The target was a DUF5751 domain-containing protein from Sulfolobaceae.

Target sequence: METDFRPIIVLFSAKNEETTELFRKVLREAKVLGGKKLIIHVIEDVNYWDFFSNSREAILDNLDLGIEIYTWKTTDTENMIKKIEEINNPKGIVTFCSDDYKYMMRKIIDNLPTSLKANIIKDYCK

Starting binder sequence: EDYKELELDVNGTELTFYYNPDDSDTVYIKFKKGDKTLIIVIENSNIDLDIIKDFLRIYGNIFFDEDDEEEIEEFIEKID

Structure prediction before any mutation:
Amino acid sequence: METDFRPIIVLFSAKNEETTELFRKVLREAKVLGGKKLIIHVIEDVNYWDFFSNSREAILDNLDLGIEIYTWKTTDTENMIKKIEEINNPKGIVTFCSDDYKYMMRKIIDNLPTSLKANIIKDYCK
Amino acid sequence: EDYKELELDVNGTELTFYYNPDDSDTVYIKFKKGDKTLIIVIENSNIDLDIIKDFLRIYGNIFFDEDDEEEIEEFIEKID
Repeated sequence: METDFRPIIVLFSAKNEETTELFRKVLREAKVLGGKKLIIHVIEDVNYWDFFSNSREAILDNLDLGIEIYTWKTTDTENMIKKIEEINNPKGIVTFCSDDYKYMMRKIIDNLPTSLKANIIKDYCK
Repeated sequence: EDYKELELDVNGTELTFYYNPDDSDTVYIKFKKGDKTLIIVIENSNIDLDIIKDFLRIYGNIFFDEDDEEEIEEFIEKID
């Protein structure tokens, strides 16, 4: 009997006014997928504190997960990809973004190793 | 590279904070209580430490017991 500690990887980039609702959806989807560890890469140039202030209750309601959050500027996406590449076999990859960030998110996905691209199980950035 | 590590452990509840007071590009925050873990890594320039301190108060008061509020404030006072 196997215990699955593989992380769910989340790519997240949202306009300020969409952040709270979309991030709550991220946490709900992670629990539906049965993940025990969640690694979230937030891409945001402007105001990371609004993200954390508005997401506080959603994070607190989901602390039964191991939650790890990275915040990156849009100029740092190559370093973000390198961080994601450290994880060879995640439980799955989920993407969430505002329309403004769809092109950037597509570039990140295209630059992932093929085996990681095969792990994308929910793509809300289409 | 003068990264500082600040740690607080009260009855098995842990807070770890790594930062560089001379270079505010990266901040690492970890809370742990039993099976509950929250790790936040900020990889942005222009980090506002007053905002980070407010973050530490909010999540500290959730992970730590109400009686431990003074320990959280003492921890925060060590941050530049």

All structures and binding effects described here were inferred by computation, not observed in experiments.

## Variant 1: position 38

Predicted binding, given tryptophan in place of the binder's Leu38, dropped sharply. Leucine had reached from the binder's fourth strand to the target's Ile59 and Ile67. With tryptophan, the binder could not be placed reliably, so there were no new contacts to interpret. The bulky indole probably did not fit. The starting design remained the current lead.

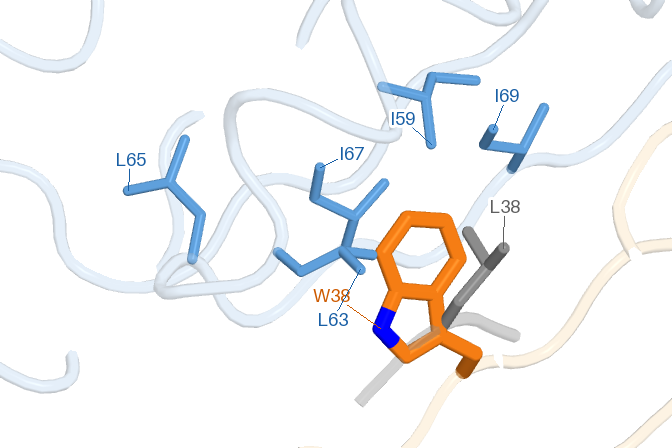
Tryptophan (orange) in place of binder Leu38 (gray), with target residues including Ile59, Leu63 and Ile67 in blue. The close-ups each come from a single predicted structure, whose polar contacts are dashed; the text goes by what most predictions agree on, which may be fewer bonds.

## Variant 2: positions 43 and 55

When lysines were introduced in place of the current lead's Glu43 and Phe55, predicted binding was weakened. Lys43 kept the backbone hydrogen bond with target Thr71 and the contact with target Trp72. Lys55, on the binder's first helix, still met target Trp49 but lost target Phe52. Lost aromatic packing was a plausible cause, although neither mutation was tested alone.

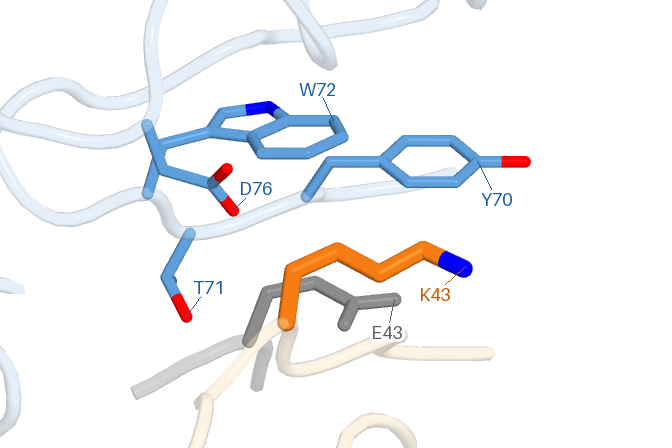
Lysine in place of binder Glu43, with target Tyr70, Thr71, Trp72 and Asp76.

## Variant 3: position 59

Once lysine stood in place of Tyr59, the binder was predicted to hold the target more loosely. The tyrosine had rested against Arg56 and Leu60 on the target's helix, whereas lysine found no stable partner. Binder Ile29 gained target Trp49, but binder Leu38 lost target Ile59. A flexible, charged chain apparently could not replace the ring between the helices.

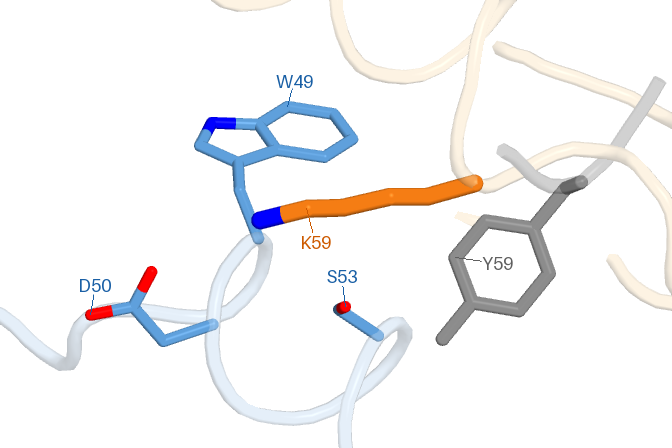
Lysine in place of binder Tyr59, with the old binder superimposed on the new pose and target Trp49, Asp50 and Ser53 drawn.

## Variant 4: position 45

Computed binding, given glutamate in place of the binder's Ser45, stayed level. Both residues only grazed target Lys73 from a binder loop, so the opposite charges evidently formed no useful salt bridge. New contacts from binder Ile42 to target Phe52 and binder Asn44 to target Tyr48 brought no clear advantage, and the mutation was not kept.

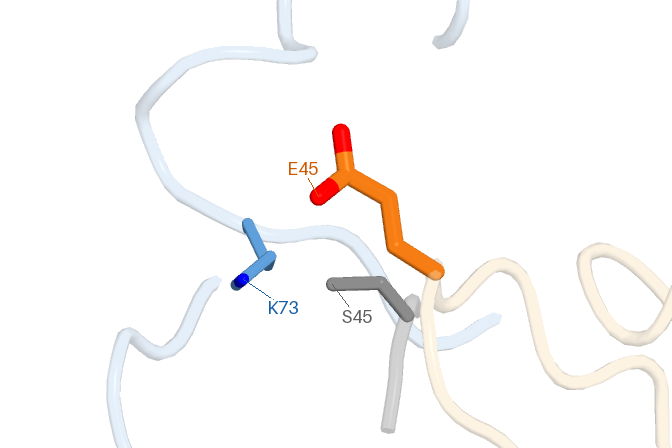
Glutamate in place of binder Ser45, with target Lys73.

## Variant 5: positions 39 and 58

When the current lead received threonine in place of Ile39 and leucine in place of Ile58, predicted binding was essentially unchanged. Thr39 preserved the backbone bonds with target Ile67 and Ile69 and still lay against target Glu68. Leu58 kept touching target Arg56, added a hydrogen bond to it from its own backbone, and reached target Trp49 and Ser53. The extra contacts gave the pair no net benefit, and it was set aside.

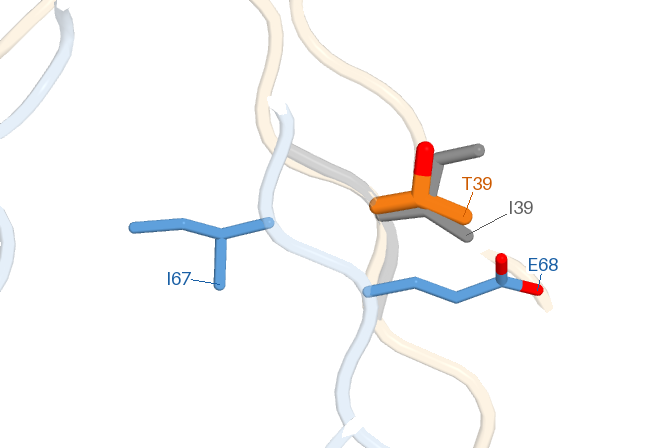
Threonine in place of binder Ile39, with target Ile67 and Glu68.

## Variant 6: position 38

With valine in place of Leu38, the binder was expected to bind more loosely. Valine retained target Ile59 but lost target Ile67, probably because it was too short to span both. Contacts gained by binder Ile42 with target Phe52 and binder Ser45 with target Tyr48 did not compensate.

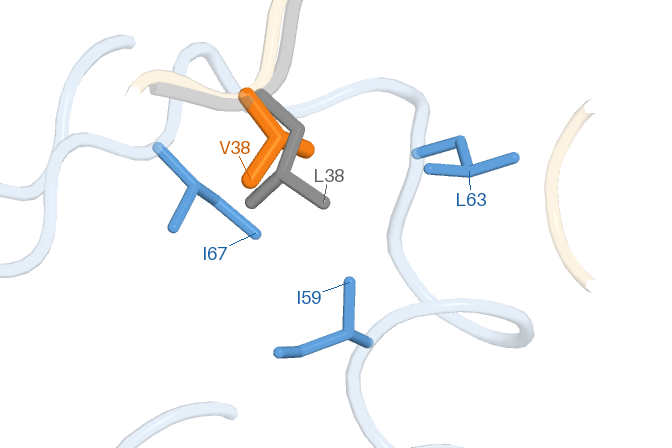
Valine in place of binder Leu38, with target Ile59, Leu63 and Ile67.

## Variant 7: position 38

Modelled binding, given isoleucine in place of the binder's Leu38, dropped. As with valine, target Ile59 was kept, target Ile67 was lost, and the same contacts appeared elsewhere. Isoleucine matches leucine in size but branches closer to the backbone, which suggested that shape mattered here as well as volume.

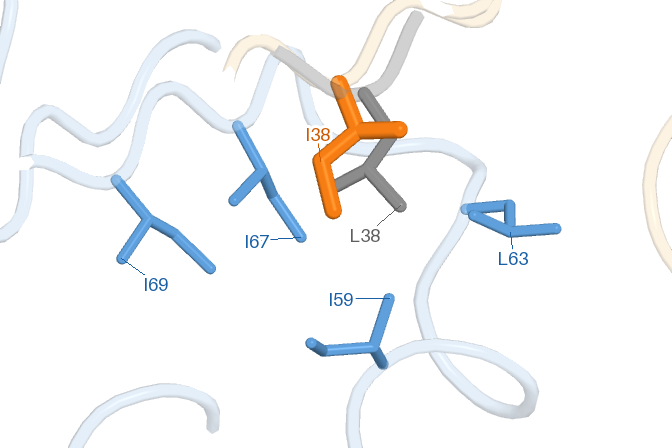
Isoleucine in place of binder Leu38, with target Ile59, Leu63, Ile67 and Ile69.

## Variant 8: positions 36 and 41

When histidine in place of Lys36 and isoleucine in place of Val41 entered the current lead, predicted binding was weakened. His36 stayed against target Leu63 and added a hydrogen bond to its backbone. Ile41 kept the backbone bonds with target Ile69 and Thr71 and touched target Glu68 as well as Tyr70. These contacts did not explain the decline, and neither mutation could be singled out.

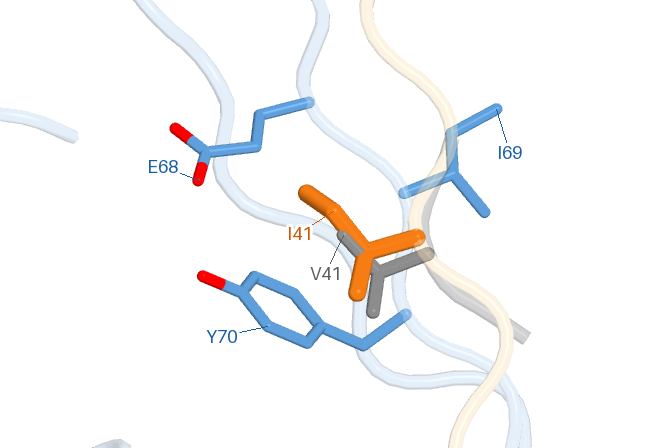
Isoleucine in place of binder Val41, with target Glu68, Ile69 and Tyr70.

## Variant 9: position 62

Once alanine stood in place of Ile62, the binder was predicted to bind more tightly. Both side chains touched target Leu60, so the contacts offered no direct explanation. Alanine favors helices more than isoleucine does, and its small size may have let the two helices settle together more easily. This variant became the current lead.

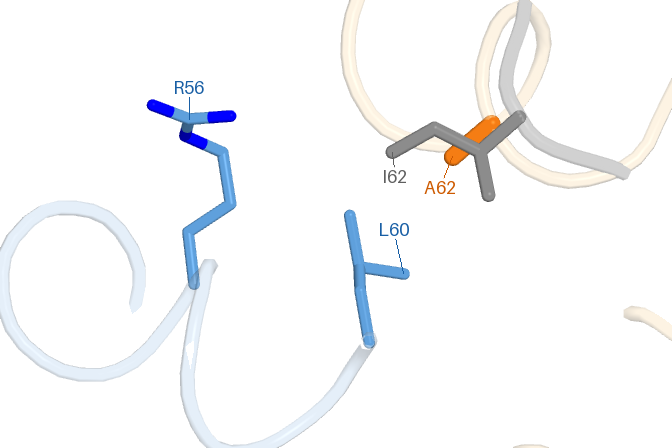
Alanine in place of binder Ile62, with target Arg56 and Leu60.

## Variant 10: position 38

Predicted binding, given methionine in place of the binder's Leu38, fell below that of the new lead. Methionine contacted target Ile59 but, like valine and isoleucine, missed target Ile67. Length and hydrophobicity therefore seemed insufficient without leucine's forked tip.

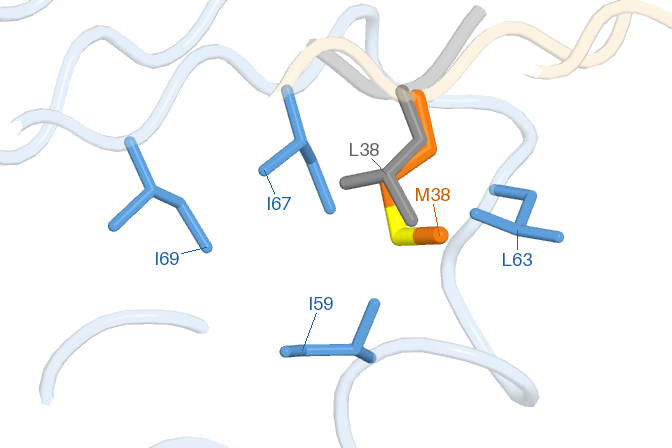
Methionine in place of binder Leu38, with target Ile59, Leu63, Ile67 and Ile69.

## Variant 11: position 43

When asparagine was introduced in place of the current lead's Glu43, computed binding improved. The backbone pairing with target Thr71 and the contact with target Trp72 persisted. In addition, the asparagine side chain hydrogen-bonded to the backbone of Thr71, while its own backbone bonded to that threonine's side chain. The short, neutral amide plausibly secured the end of the paired strands. Asn43 was carried forward with Ala62.

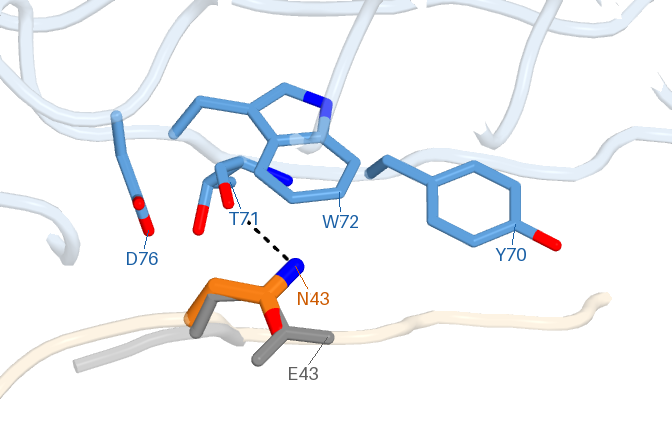
Asparagine in place of binder Glu43, with target Tyr70, Thr71, Trp72 and Asp76.

## Variant 12: positions 40 and 59

With leucine in place of Ile40 and valine in place of Tyr59, the binder was modelled as binding more loosely. Leu40 touched target Ile69 as well as Phe52, but Val59 lost target Arg56 and retained only target Leu60. The binder shifted, and the losses included its Ser45 hydrogen bond to target Lys73 and its Phe55 contact with target Trp49. Removing the tyrosine was a likely contributor, though the pair did not isolate it.

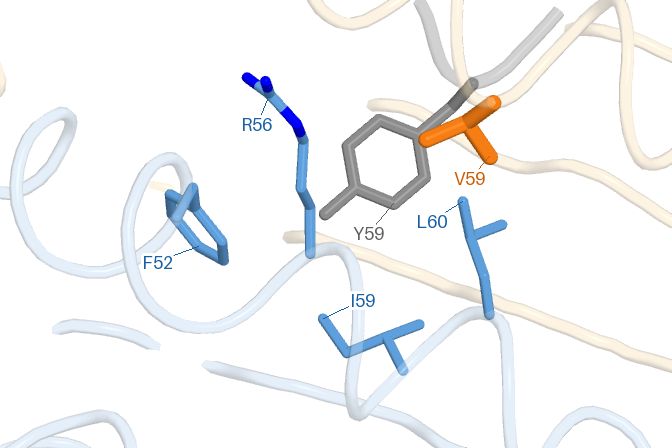
Valine in place of binder Tyr59, with target Phe52, Arg56, Ile59 and Leu60.

## Variant 13: position 39

Predicted binding, given only threonine in place of the binder's Ile39, stayed level. The backbone bonds with target Ile67 and Ile69 and the contact with target Glu68 all survived. This position appeared to contribute mainly through its backbone, and the current lead kept isoleucine.

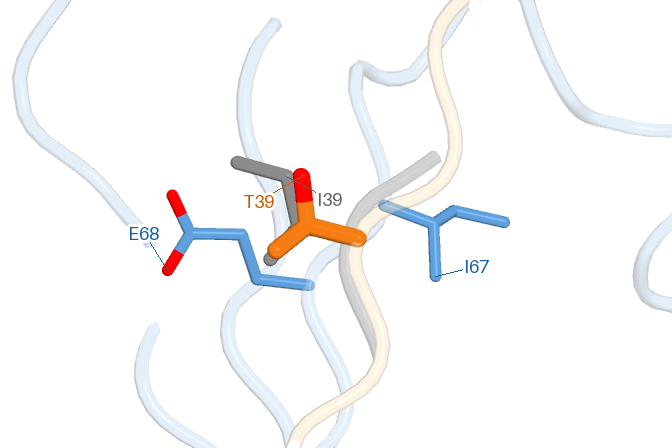
Threonine in place of binder Ile39, with target Ile67 and Glu68.

## Variant 14: positions 39 and 40

When the current lead received methionine in place of Ile39 and tyrosine in place of Ile40, modelled binding was weakened. Both positions kept their partners, with Met39 adding target Tyr70 and Tyr40 adding target Ile59 and Ile69. However, binder Ser45 lost its hydrogen bond to target Lys73, and binder Ala62 left target Leu60. The added bulk may have disturbed the fit elsewhere.

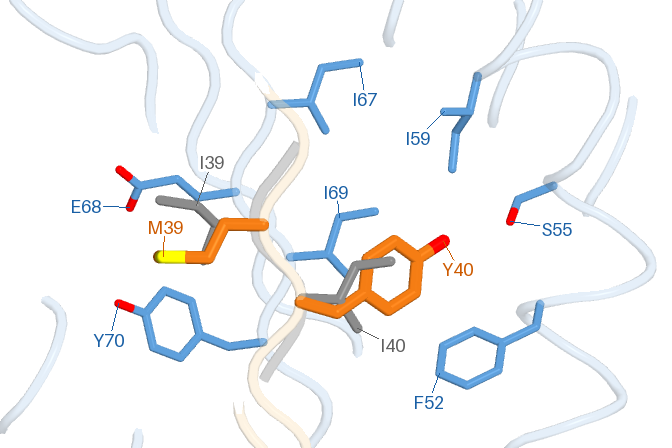
Methionine and tyrosine in place of binder Ile39 and Ile40, with target residues including Phe52, Ile59, Ile69 and Tyr70.

## Variant 15: position 39

Once leucine stood in place of Ile39, the binder was expected to bind as before. Pairing with target Ile67 and Ile69 and contact with target Glu68 were preserved, while binder Phe63 gained target Leu60. Exchanging these isomers had mattered at binder position 38, but neighboring strand side chains point in opposite directions, and this face seemed more tolerant. The current lead was unchanged.

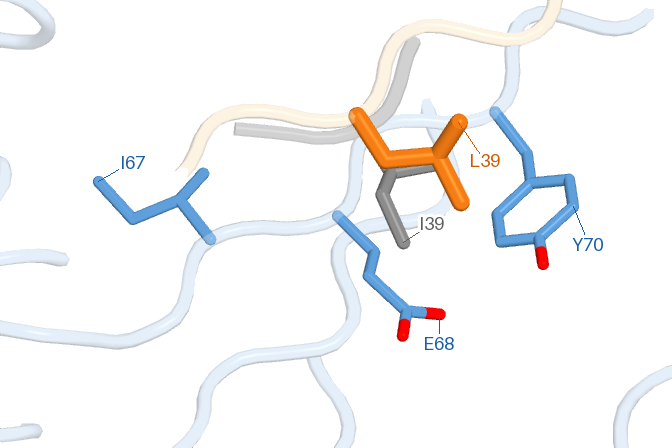
Leucine in place of binder Ile39, with target Ile67, Glu68 and Tyr70.

## Variant 16: position 62

Computed binding, given serine in place of the binder's Ala62, held steady. Serine remained against target Leu60 and added a hydrogen bond to target Arg56. Such a bond competes with water, which may explain why it brought no clear gain. Alanine was retained.

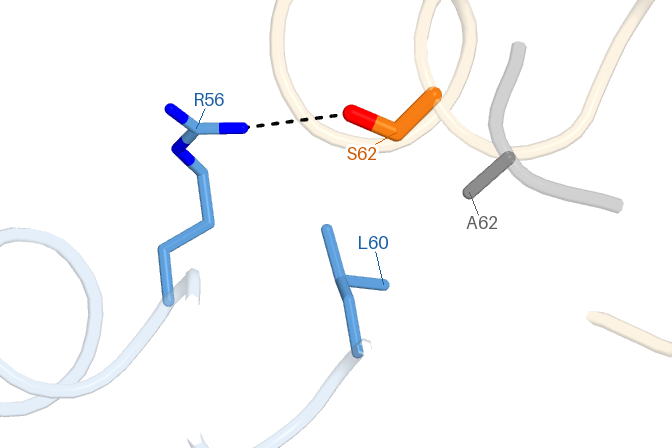
Serine in place of binder Ala62, with target Arg56 and Leu60.

## Variant 17: positions 36 and 41

When tyrosine in place of Lys36 and glutamate in place of Val41 entered the current lead, predicted binding was essentially unchanged. Tyr36 touched target Asp64 in addition to Leu63. Glu41 preserved the backbone bonds with target Ile69 and Thr71 and the contact with target Tyr70. Both mutations may have been tolerated, or their effects may have cancelled. Neither was kept.

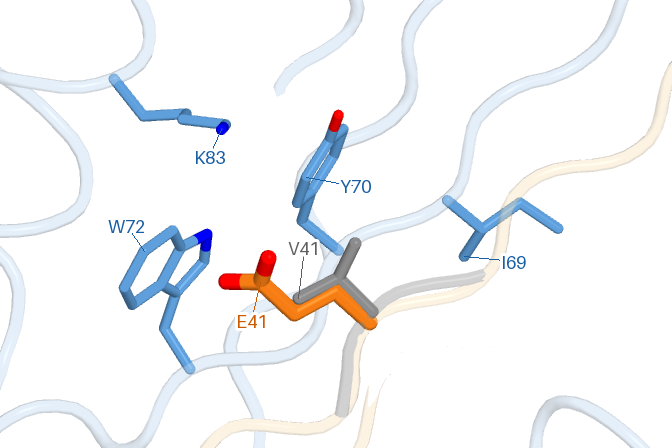
Glutamate in place of binder Val41, with target Ile69, Tyr70, Trp72 and Lys83.

## Variant 18: positions 44 and 58

With alanine in place of Asn44 and leucine in place of Ile58, the binder was predicted to bind more tightly, and this variant became the current lead. Ala44 touched target Tyr48, as asparagine had. Leu58 kept target Arg56, bonded to it through its own backbone, and reached target Trp49 and Phe52. Binder Asp54 replaced binder Ile51 against target Trp49, and binder Tyr59 gained target Phe52. Binder Ala62 left target Leu60, and binder Asn43 lost its bond to the side chain of target Thr71.

Better packing around the target's aromatic rings was a plausible explanation. However, Leu58 had brought no gain alongside Thr39, and Ala44 was never tested alone, so the credit belonged to the pair.

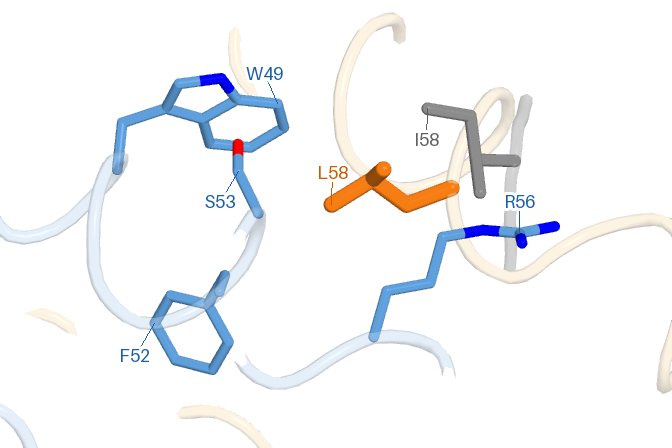
Leucine in place of binder Ile58, with target Trp49, Phe52, Ser53 and Arg56.

## Variant 19: position 59

Predicted binding, given valine in place of the binder's Tyr59, dropped steeply. In the current lead, tyrosine lay against the target's Phe52, Arg56, Ile59 and Leu60 and hydrogen-bonded to the backbone of that phenylalanine. Valine merely brushed target Leu60, and binder Leu58 lost both target Phe52 and its hydrogen bond to target Arg56. The tyrosine thus appeared to anchor the helix and support its neighbor's contacts.

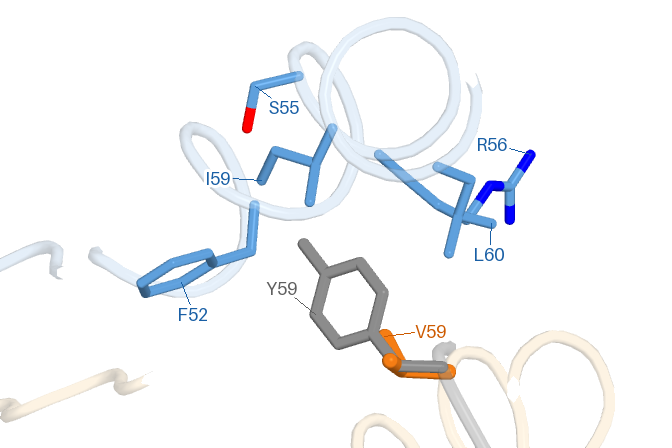
Valine in place of binder Tyr59, with target Phe52, Ser55, Arg56, Ile59 and Leu60.

## The final design and the target's preferences

The best design was variant 18, predicted to bind far better than the starting binder. It carried asparagine in place of Glu43, alanine in place of Asn44, leucine in place of Ile58 and alanine in place of Ile62.

Final binder sequence: EDYKELELDVNGTELTFYYNPDDSDTVYIKFKKGDKTLIIVINASNIDLDIIKDFLRLYGNAFFDEDDEEEIEEFIEKID

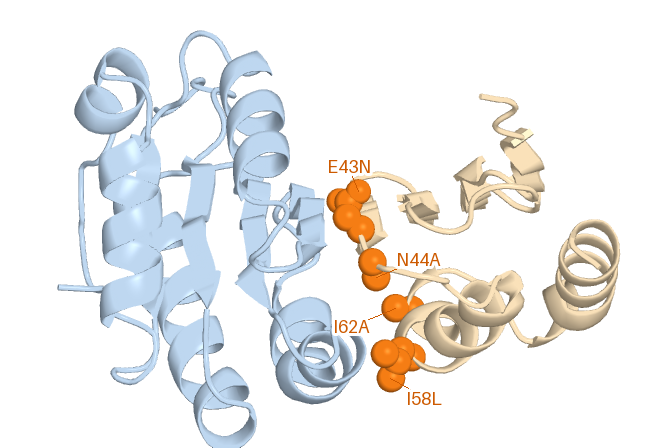
The final complex, with the target in pale blue, the binder in pale orange and the mutated side chains as orange spheres.

The predictions favored a binder strand whose backbone, at positions 37, 39, 41 and 43, paired with the target's Ile67, Ile69 and Thr71. They preferred leucine at binder position 38, bridging target Ile59 and Ile67, and asparagine at 43, bonding to the target's backbone. Binder position 39 accepted isoleucine, threonine or leucine. Isoleucine at 40, against target Phe52, remained the safer choice, although its replacements were tested only in pairs.

On the binder's helix, the predictions favored aromatic and aliphatic cover for the target's Trp49, Phe52, Arg56 and Leu60. The evidence was strongest for binder Tyr59, while support for Phe55, and for Leu58 with the loop's Ala44, came from paired mutations. A small residue, alanine or serine, suited binder position 62. The clearest changes to avoid were replacing the binder's Leu38, especially with tryptophan, and removing the ring of its Tyr59. Added contacts alone were an unreliable guide to tighter predicted binding.